Substitutions in a minibinder against a DUF6948 domain-containing protein

The surface covered by the starting binder comprised a largely nonpolar strand, neighbouring helical patches and several flanking arginines. It belonged to a DUF6948 domain-containing protein from Alphaproteobacteria, and the 66-residue minibinder paired its own fourth strand with that target strand. All structures and binding effects described here were inferred by computation, not observed in experiments.

Target sequence: MSNLDKLTIGEARQLASLFSGALPAQPASGSIQPGARVIVRSRDAGVQYGVLEGYEGSTVHLRDARQMWSWTAAQGGTLIDCARHGVSAGKFSDKADAVTVIGACAIIAVHADAVDSLESRKWK

Starting binder sequence: DEYFRFIRLDPLKDKDGKTYYLYVFKEDNGNYLYIVVDAETGDVFAAFFDIDDEEAEEFLKEFGFQ

Here is the predicted structure of the unmutated complex.
Amino acid sequence: MSNLDKLTIGEARQLASLFSGALPAQPASGSIQPGARVIVRSRDAGVQYGVLEGYEGSTVHLRDARQMWSWTAAQGGTLIDCARHGVSAGKFSDKADAVTVIGACAIIAVHADAVDSLESRKWK
Amino acid sequence: DEYFRFIRLDPLKDKDGKTYYLYVFKEDNGNYLYIVVDAETGDVFAAFFDIDDEEAEEFLKEFGFQ
């Protein structure tokens, strides 16, 4: 890049397209793309775990999604830790076939190591 | 009207010491887009959007970055 203050639209789209669905070298694990398992935080609707169907702006469409009403990361204490290591406790809703999250502010890729615990939580 | 102005590329660490690259873009409306890339694999690990000036630094700490 010849000027760090400014990119062309094409250059900015190339850098940002890592998020917007450029063909990944590595599907699913550690990468955000349709079909990947993700944790989505919204400003108004809490935290959701599910399979990414797509998104437009801050509106995110998930399938097989569950609300993470409460959660304890298996290691550490943050949502990043939940996505990397899974959870050791938490109240998660039953899966909904489809959930649309309005006002999402974060999408975090779920690593394969975290999937089993995120899938096994129950409401109780 | 949907392009991003690249602001900077920062190193970024989580609380476990794992390293990332933080790509910071700014939209015409004044909000930020943060793209967090795993430094070892190059994968996009997380994206944060609609971040205003007041949220910028503290927002990532809430998610476990330093």

Each mutant was made from the working design, the best binder up to that point, and compared with it. All substitutions were in the binder.

Mutant 1. With Phe48 to Tyr, the predicted interaction with the target suffered. Phe48, on the fourth strand, had rested against target Ala106, whereas the mutant could not be placed reliably. The added hydroxyl may have suited this nonpolar contact poorly, and the substitution was dropped.

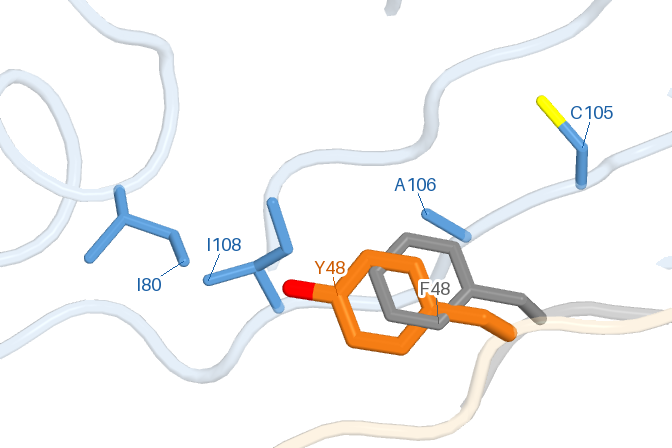
Phe48 to Tyr near target Ile80, Cys105, Ala106 and Ile108, with the old side chain gray, the new one orange and target residues blue. These views use one predicted model apiece and draw its polar contacts as dashes; only those that persist from model to model count as bonds in the text.

Mutant 2. Phe49 to Lys was made on the binder; computed affinity decreased sharply relative to the working design. Phe49 had touched target Ser58, Ala104, Cys105 and Ile107, and its backbone had hydrogen-bonded to that of Cys105. No dependable complex emerged with lysine, possibly because a charge was costly to bury there. Phe49 stayed.

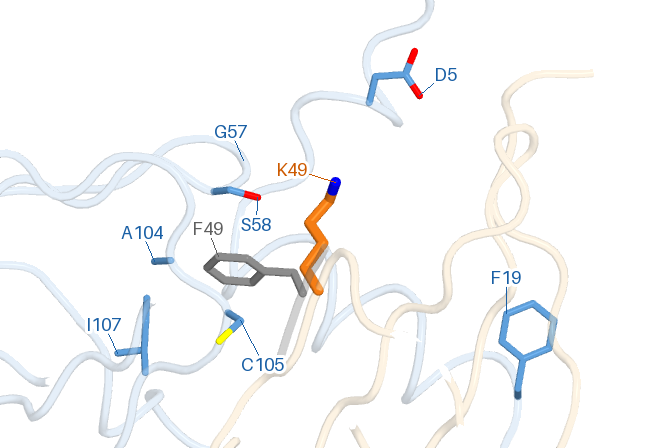
Phe49 to Lys, shown with target Ser58, Ala104, Cys105 and Ile107.

Mutant 3. Given Phe45 to Leu, Glu55 to Thr and Phe65 to Val, binding was expected to be greatly diminished. Phe45 had lain against target Ile80, Arg84 and Ile108, loop residue Phe65 had also met Ile80, and helical Glu55 had formed a salt bridge with target Arg43. The mutant's placement was uncertain, no single substitution could be blamed, and all were discarded.

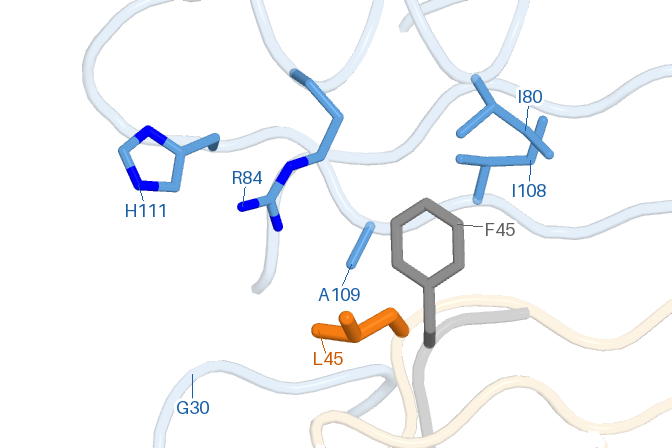
Phe45 to Leu beside target Ile80, Arg84 and Ile108.

Mutant 4. Introducing Ala47 to Ile raised the binder's predicted affinity substantially. The fourth-strand alanine had touched target Phe19; isoleucine instead reached target Ile32 and Tyr55 while keeping the backbone hydrogen bond to Ile107. The larger branched side chain probably filled hydrophobic space that a methyl group could not. Elsewhere, binder Tyr3 settled against target Lys6 and Thr8, and binder Phe4 gained a backbone bond to target Leu7. This became the working design.

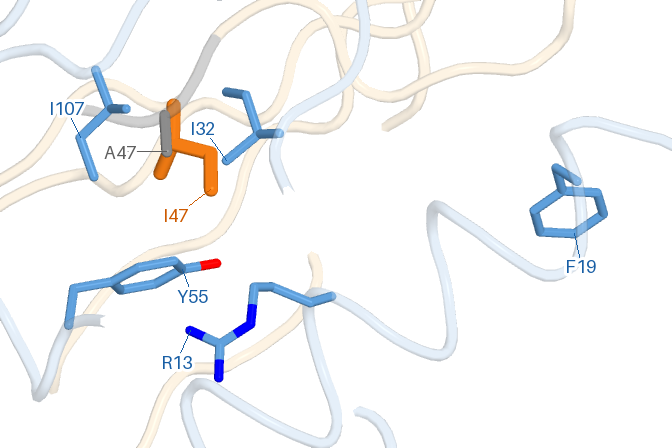
Ala47 to Ile among target Phe19, Ile32, Tyr55 and Ile107.

Mutant 5. The Phe49 to Pro mutant's modelled binding fell far short of the working design's. Proline kept contact with target Ser58 and Cys105 but gave up Ile9, Tyr55, Gly57 and Ile107. The backbone bond to target Cys105 also vanished, consistent with proline's lack of an amide hydrogen, as did a bond from binder Phe63 to target Thr78. These losses plausibly mattered in this sequence, and the mutant was set aside.

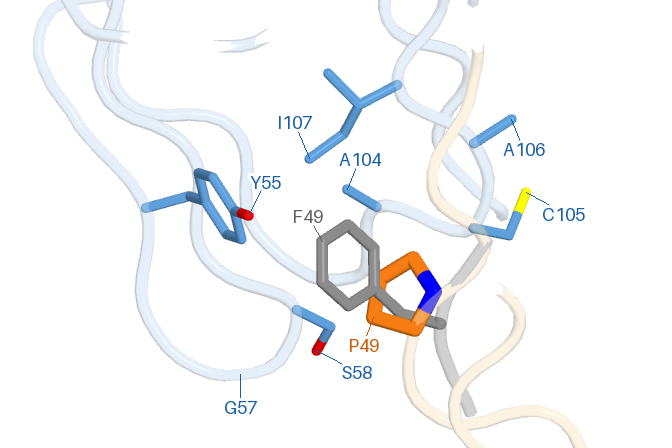
Phe49 to Pro near target Tyr55, Ser58, Cys105 and Ile107.

Mutant 6. Carrying Glu2 to Asn, Phe4 to Tyr and Asp43 to Phe, the binder was predicted to bind about as before. Position 2 still only grazed the target, and Tyr4 reproduced the first strand's contacts with target Leu7, Thr8 and Ile9. In a loop, Phe43 retained target Ser31 and added Ala28, with no evident net benefit. The working design was unchanged.

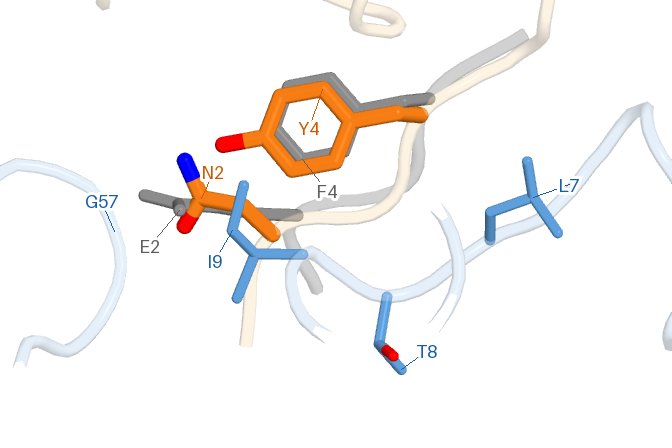
Phe4 to Tyr and Glu2 to Asn beside target Leu7, Thr8 and Ile9.

Mutant 7. With Asp1 to Ser, Val37 to Ala and Phe49 to Pro, the computed interaction benefited. Position 1 had no lasting contact either way, and shortening third-strand Val37 removed its contacts with target Ala16 and Ser20. Pro49 again lost the backbone bond to target Cys105, although it now kept Gly57, and binder Asp43 gained a hydrogen bond to target Ser31. Since proline alone had fared badly, one or both companions apparently changed the balance, though the contacts did not show how. All three were carried forward.

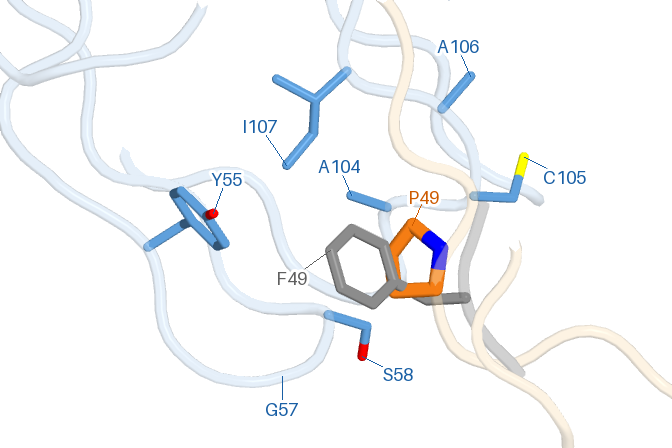
Phe49 to Pro, shown with target Gly57, Ser58 and Cys105.

Mutant 8. Phe45 to Ala and Phe48 to Leu were made together; predicted affinity roughly matched the working design's. Ala45 lost target Ile80 but held the backbone bond to Ala109, while Leu48 took over the contact with target Ala106. Binder Val44 and Ala46 newly met target Ile32 and Ile108, respectively, perhaps compensating. Neither ring seemed essential here, but the substitutions were not adopted.

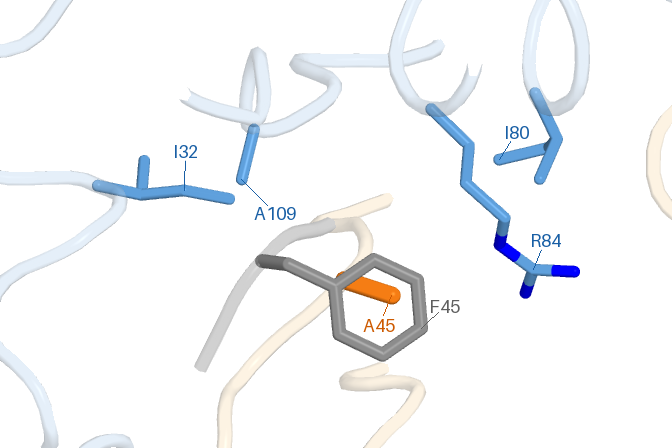
Phe45 to Ala near target Ile80, Arg84 and Ala109.

Mutant 9. Given Phe45 to Ile, expected binding was essentially unaltered. The contact with target Ile80 again disappeared, the backbone bond to target Ala109 survived, and binder Ala46 met target Ile108. This suggested that strand pairing mattered more at position 45 than the aromatic ring. The working design kept Phe45.

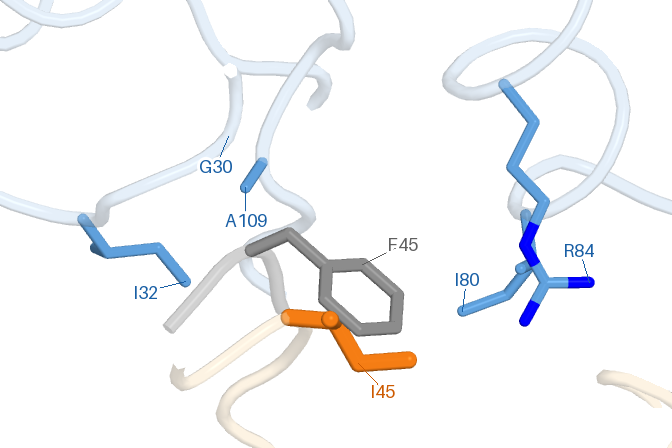
Phe45 to Ile beside target Ile32, Ile80 and Ala109.

Mutant 10. Introducing Glu2 to Ala and Phe48 to Tyr lowered the modelled affinity. Position 2 remained peripheral and Tyr48 still touched target Ala106, but binder Phe63 lost target Leu79 and Ala106, and binder Asp43 lost its bond to target Ser31. New contacts elsewhere evidently did not make up the difference. Tyrosine was the likelier cause, having also done worse alone, and neither substitution was kept.

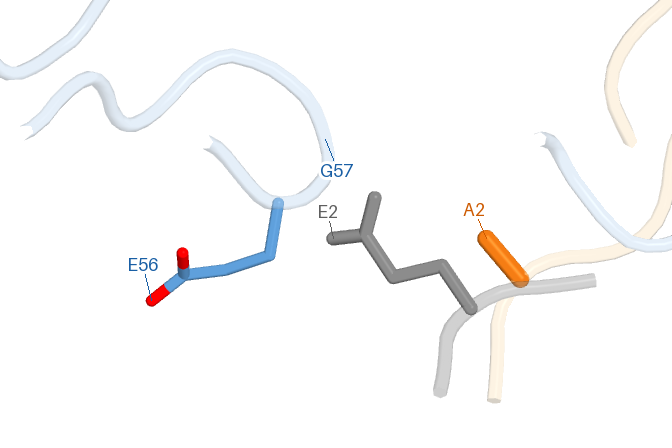
Glu2 to Ala near target Glu56 and Gly57.

Mutant 11. The mutant with Tyr23 to Trp and Ile51 to Val underperformed the working design badly in predicted binding. On the second strand, Tyr23 had leaned on target Ala16, whereas tryptophan lay against target Ala12, Arg13, Pro24 and Pro27. Position 51 only skimmed target Arg43 and Cys105 in either form. The bulkier ring may have fitted the target helix poorly, but it was not tested alone. Both were rejected.

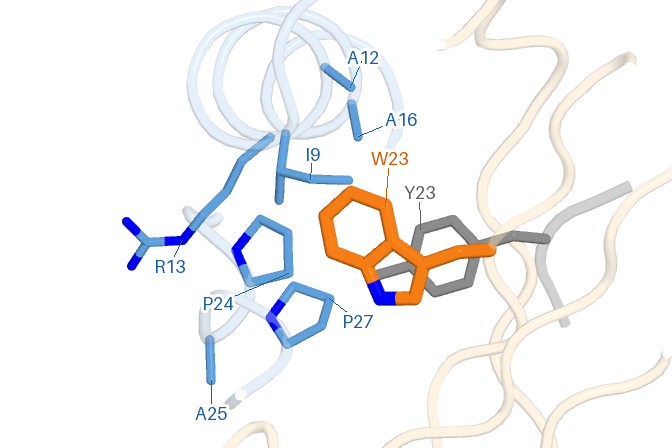
Tyr23 to Trp among target Ala12, Arg13, Ala16, Pro24 and Pro27.

Mutant 12. Carrying Phe6 to Trp, the binder was predicted to bind much less readily. Neither residue at this first-strand position touched the target consistently, and the other changes were gains, including a hydrogen bond from binder Tyr23 to target Ser20. The contacts therefore left the result unexplained. Phe6 was retained.

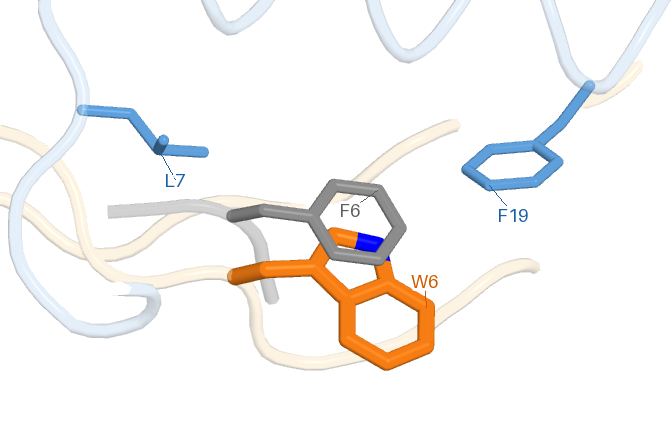
Phe6 to Trp, shown with target Leu7 and Phe19.

Mutant 13. With Glu2 to Asn and Phe4 to Tyr, the modelled interaction benefited. Asn2 stayed at the fringe, while Tyr4 kept target Ile9 and the backbone bond to Leu7, and added Thr8. Binder Phe6 gained packing and a backbone bond with target Leu4, and binder Tyr23 bonded to target Ser20. Longer pairing with the target's N-terminal segment may have helped. The same pair had made no difference in mutant 6, but that included Phe43 and lacked the substitutions of mutant 7. Both entered the working design.

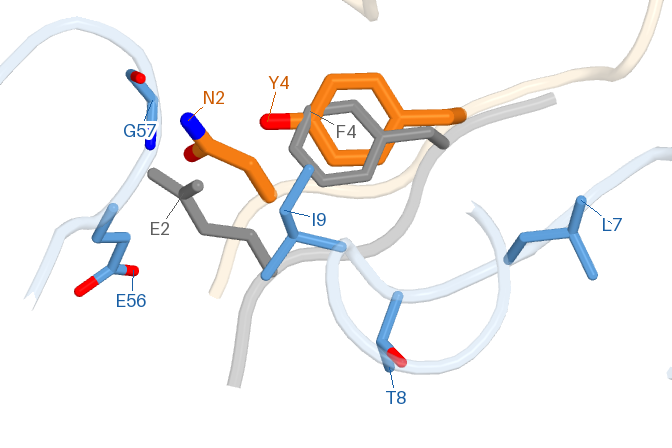
Phe4 to Tyr and Glu2 to Asn near target Leu7, Thr8, Ile9 and Glu56.

Mutant 14. Tyr3 to Glu and Phe45 to Trp were made together; computed affinity decreased steeply. Glu3 abandoned the contacts that tyrosine had made with target Lys6 and Thr8, and binder Phe6 came away from target Leu4 and Leu15. Trp45 kept its backbone bond but exchanged target Ile80 for Ala109 and His111. A loosened N-terminus, an oversized ring or both could have been responsible, and the pair was dropped.

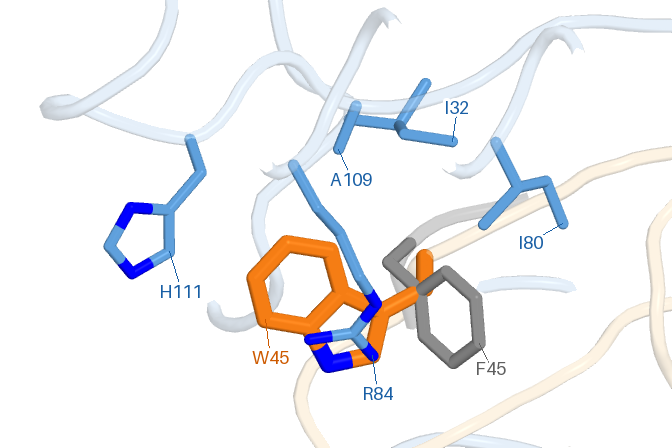
Phe45 to Trp beside target Ile80, Ala109 and His111.

Mutant 15. Given Ala46 to Glu, binding was expected to be severely diminished. The fourth-strand alanine had only brushed target Ile32, Ile107 and Ile108; glutamate pressed against Ile108, probably placing a charge in unfavorably nonpolar surroundings. Binder Tyr20 and Asp43 lost their hydrogen bonds to target Arg84 and Ser31, and binder Phe45 left target Ile80. Ala46 stayed.

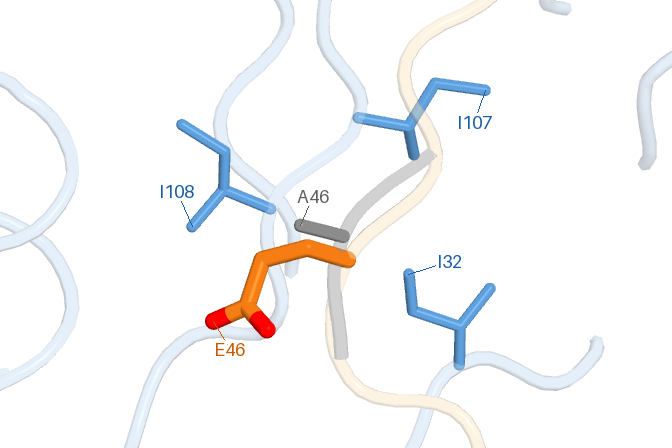
Ala46 to Glu among target Ile32, Ile107 and Ile108.

Mutant 16. Introducing Glu55 to Ser lowered the predicted affinity. Glu55 had reached from the binder's helix to form a salt bridge with target Arg43, whereas serine made no lasting contact. It presumably lacked both the length and the charge to engage the arginine, and was not kept.

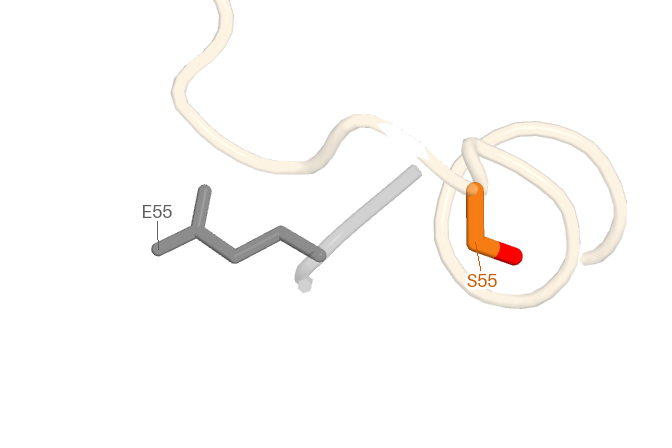
Glu55 to Ser, with the old binder laid onto the new pose and no target residue close enough to be drawn.

The best design overall was mutant 13, which had a confidently modelled interface and was predicted to bind far better than the start. It carried Asp1 to Ser, Glu2 to Asn, Phe4 to Tyr, Val37 to Ala, Ala47 to Ile and Phe49 to Pro.

Final binder sequence: SNYYRFIRLDPLKDKDGKTYYLYVFKEDNGNYLYIVADAETGDVFAIFPDIDDEEAEEFLKEFGFQ

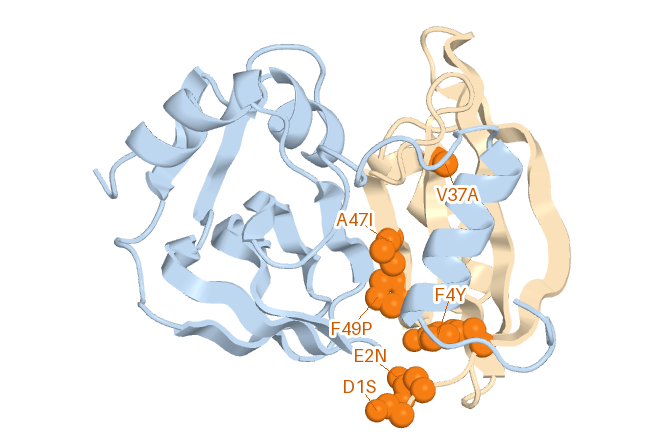
The whole final complex, with the target pale blue, the binder pale orange and side chains that differ from the start as orange spheres.

The predictions favored a binder that paired backbones in two regions: positions 45 and 47 with target Ala109 and Ile107, and positions 4 and 6 with target Leu7 and Leu4. The clearest gain came from a branched hydrophobic residue at 47, reaching target Ile32 and Tyr55. Around it, they favored a small nonpolar residue at 46 and nonpolar, not necessarily aromatic, residues at 45 and 48. Binder Tyr3, Tyr4, Phe6, Tyr23, Phe25 and Ile35 covered the target's N-terminal segment and helix, while Phe63 and Phe65 covered target Ile80. An acid at 55 was favored opposite target Arg43, and the untested Glu62 similarly met target Arg41.

The predictions disfavored glutamate at 46, lysine at 49, tyrosine at 48 and tryptophan at 6. Tryptophan at 23 or 45 and glutamate at 3 were suspect, though tried only in combinations. Proline at 49 was favored only alongside Ser1 and Ala37, and was predicted to weaken binding greatly on its own.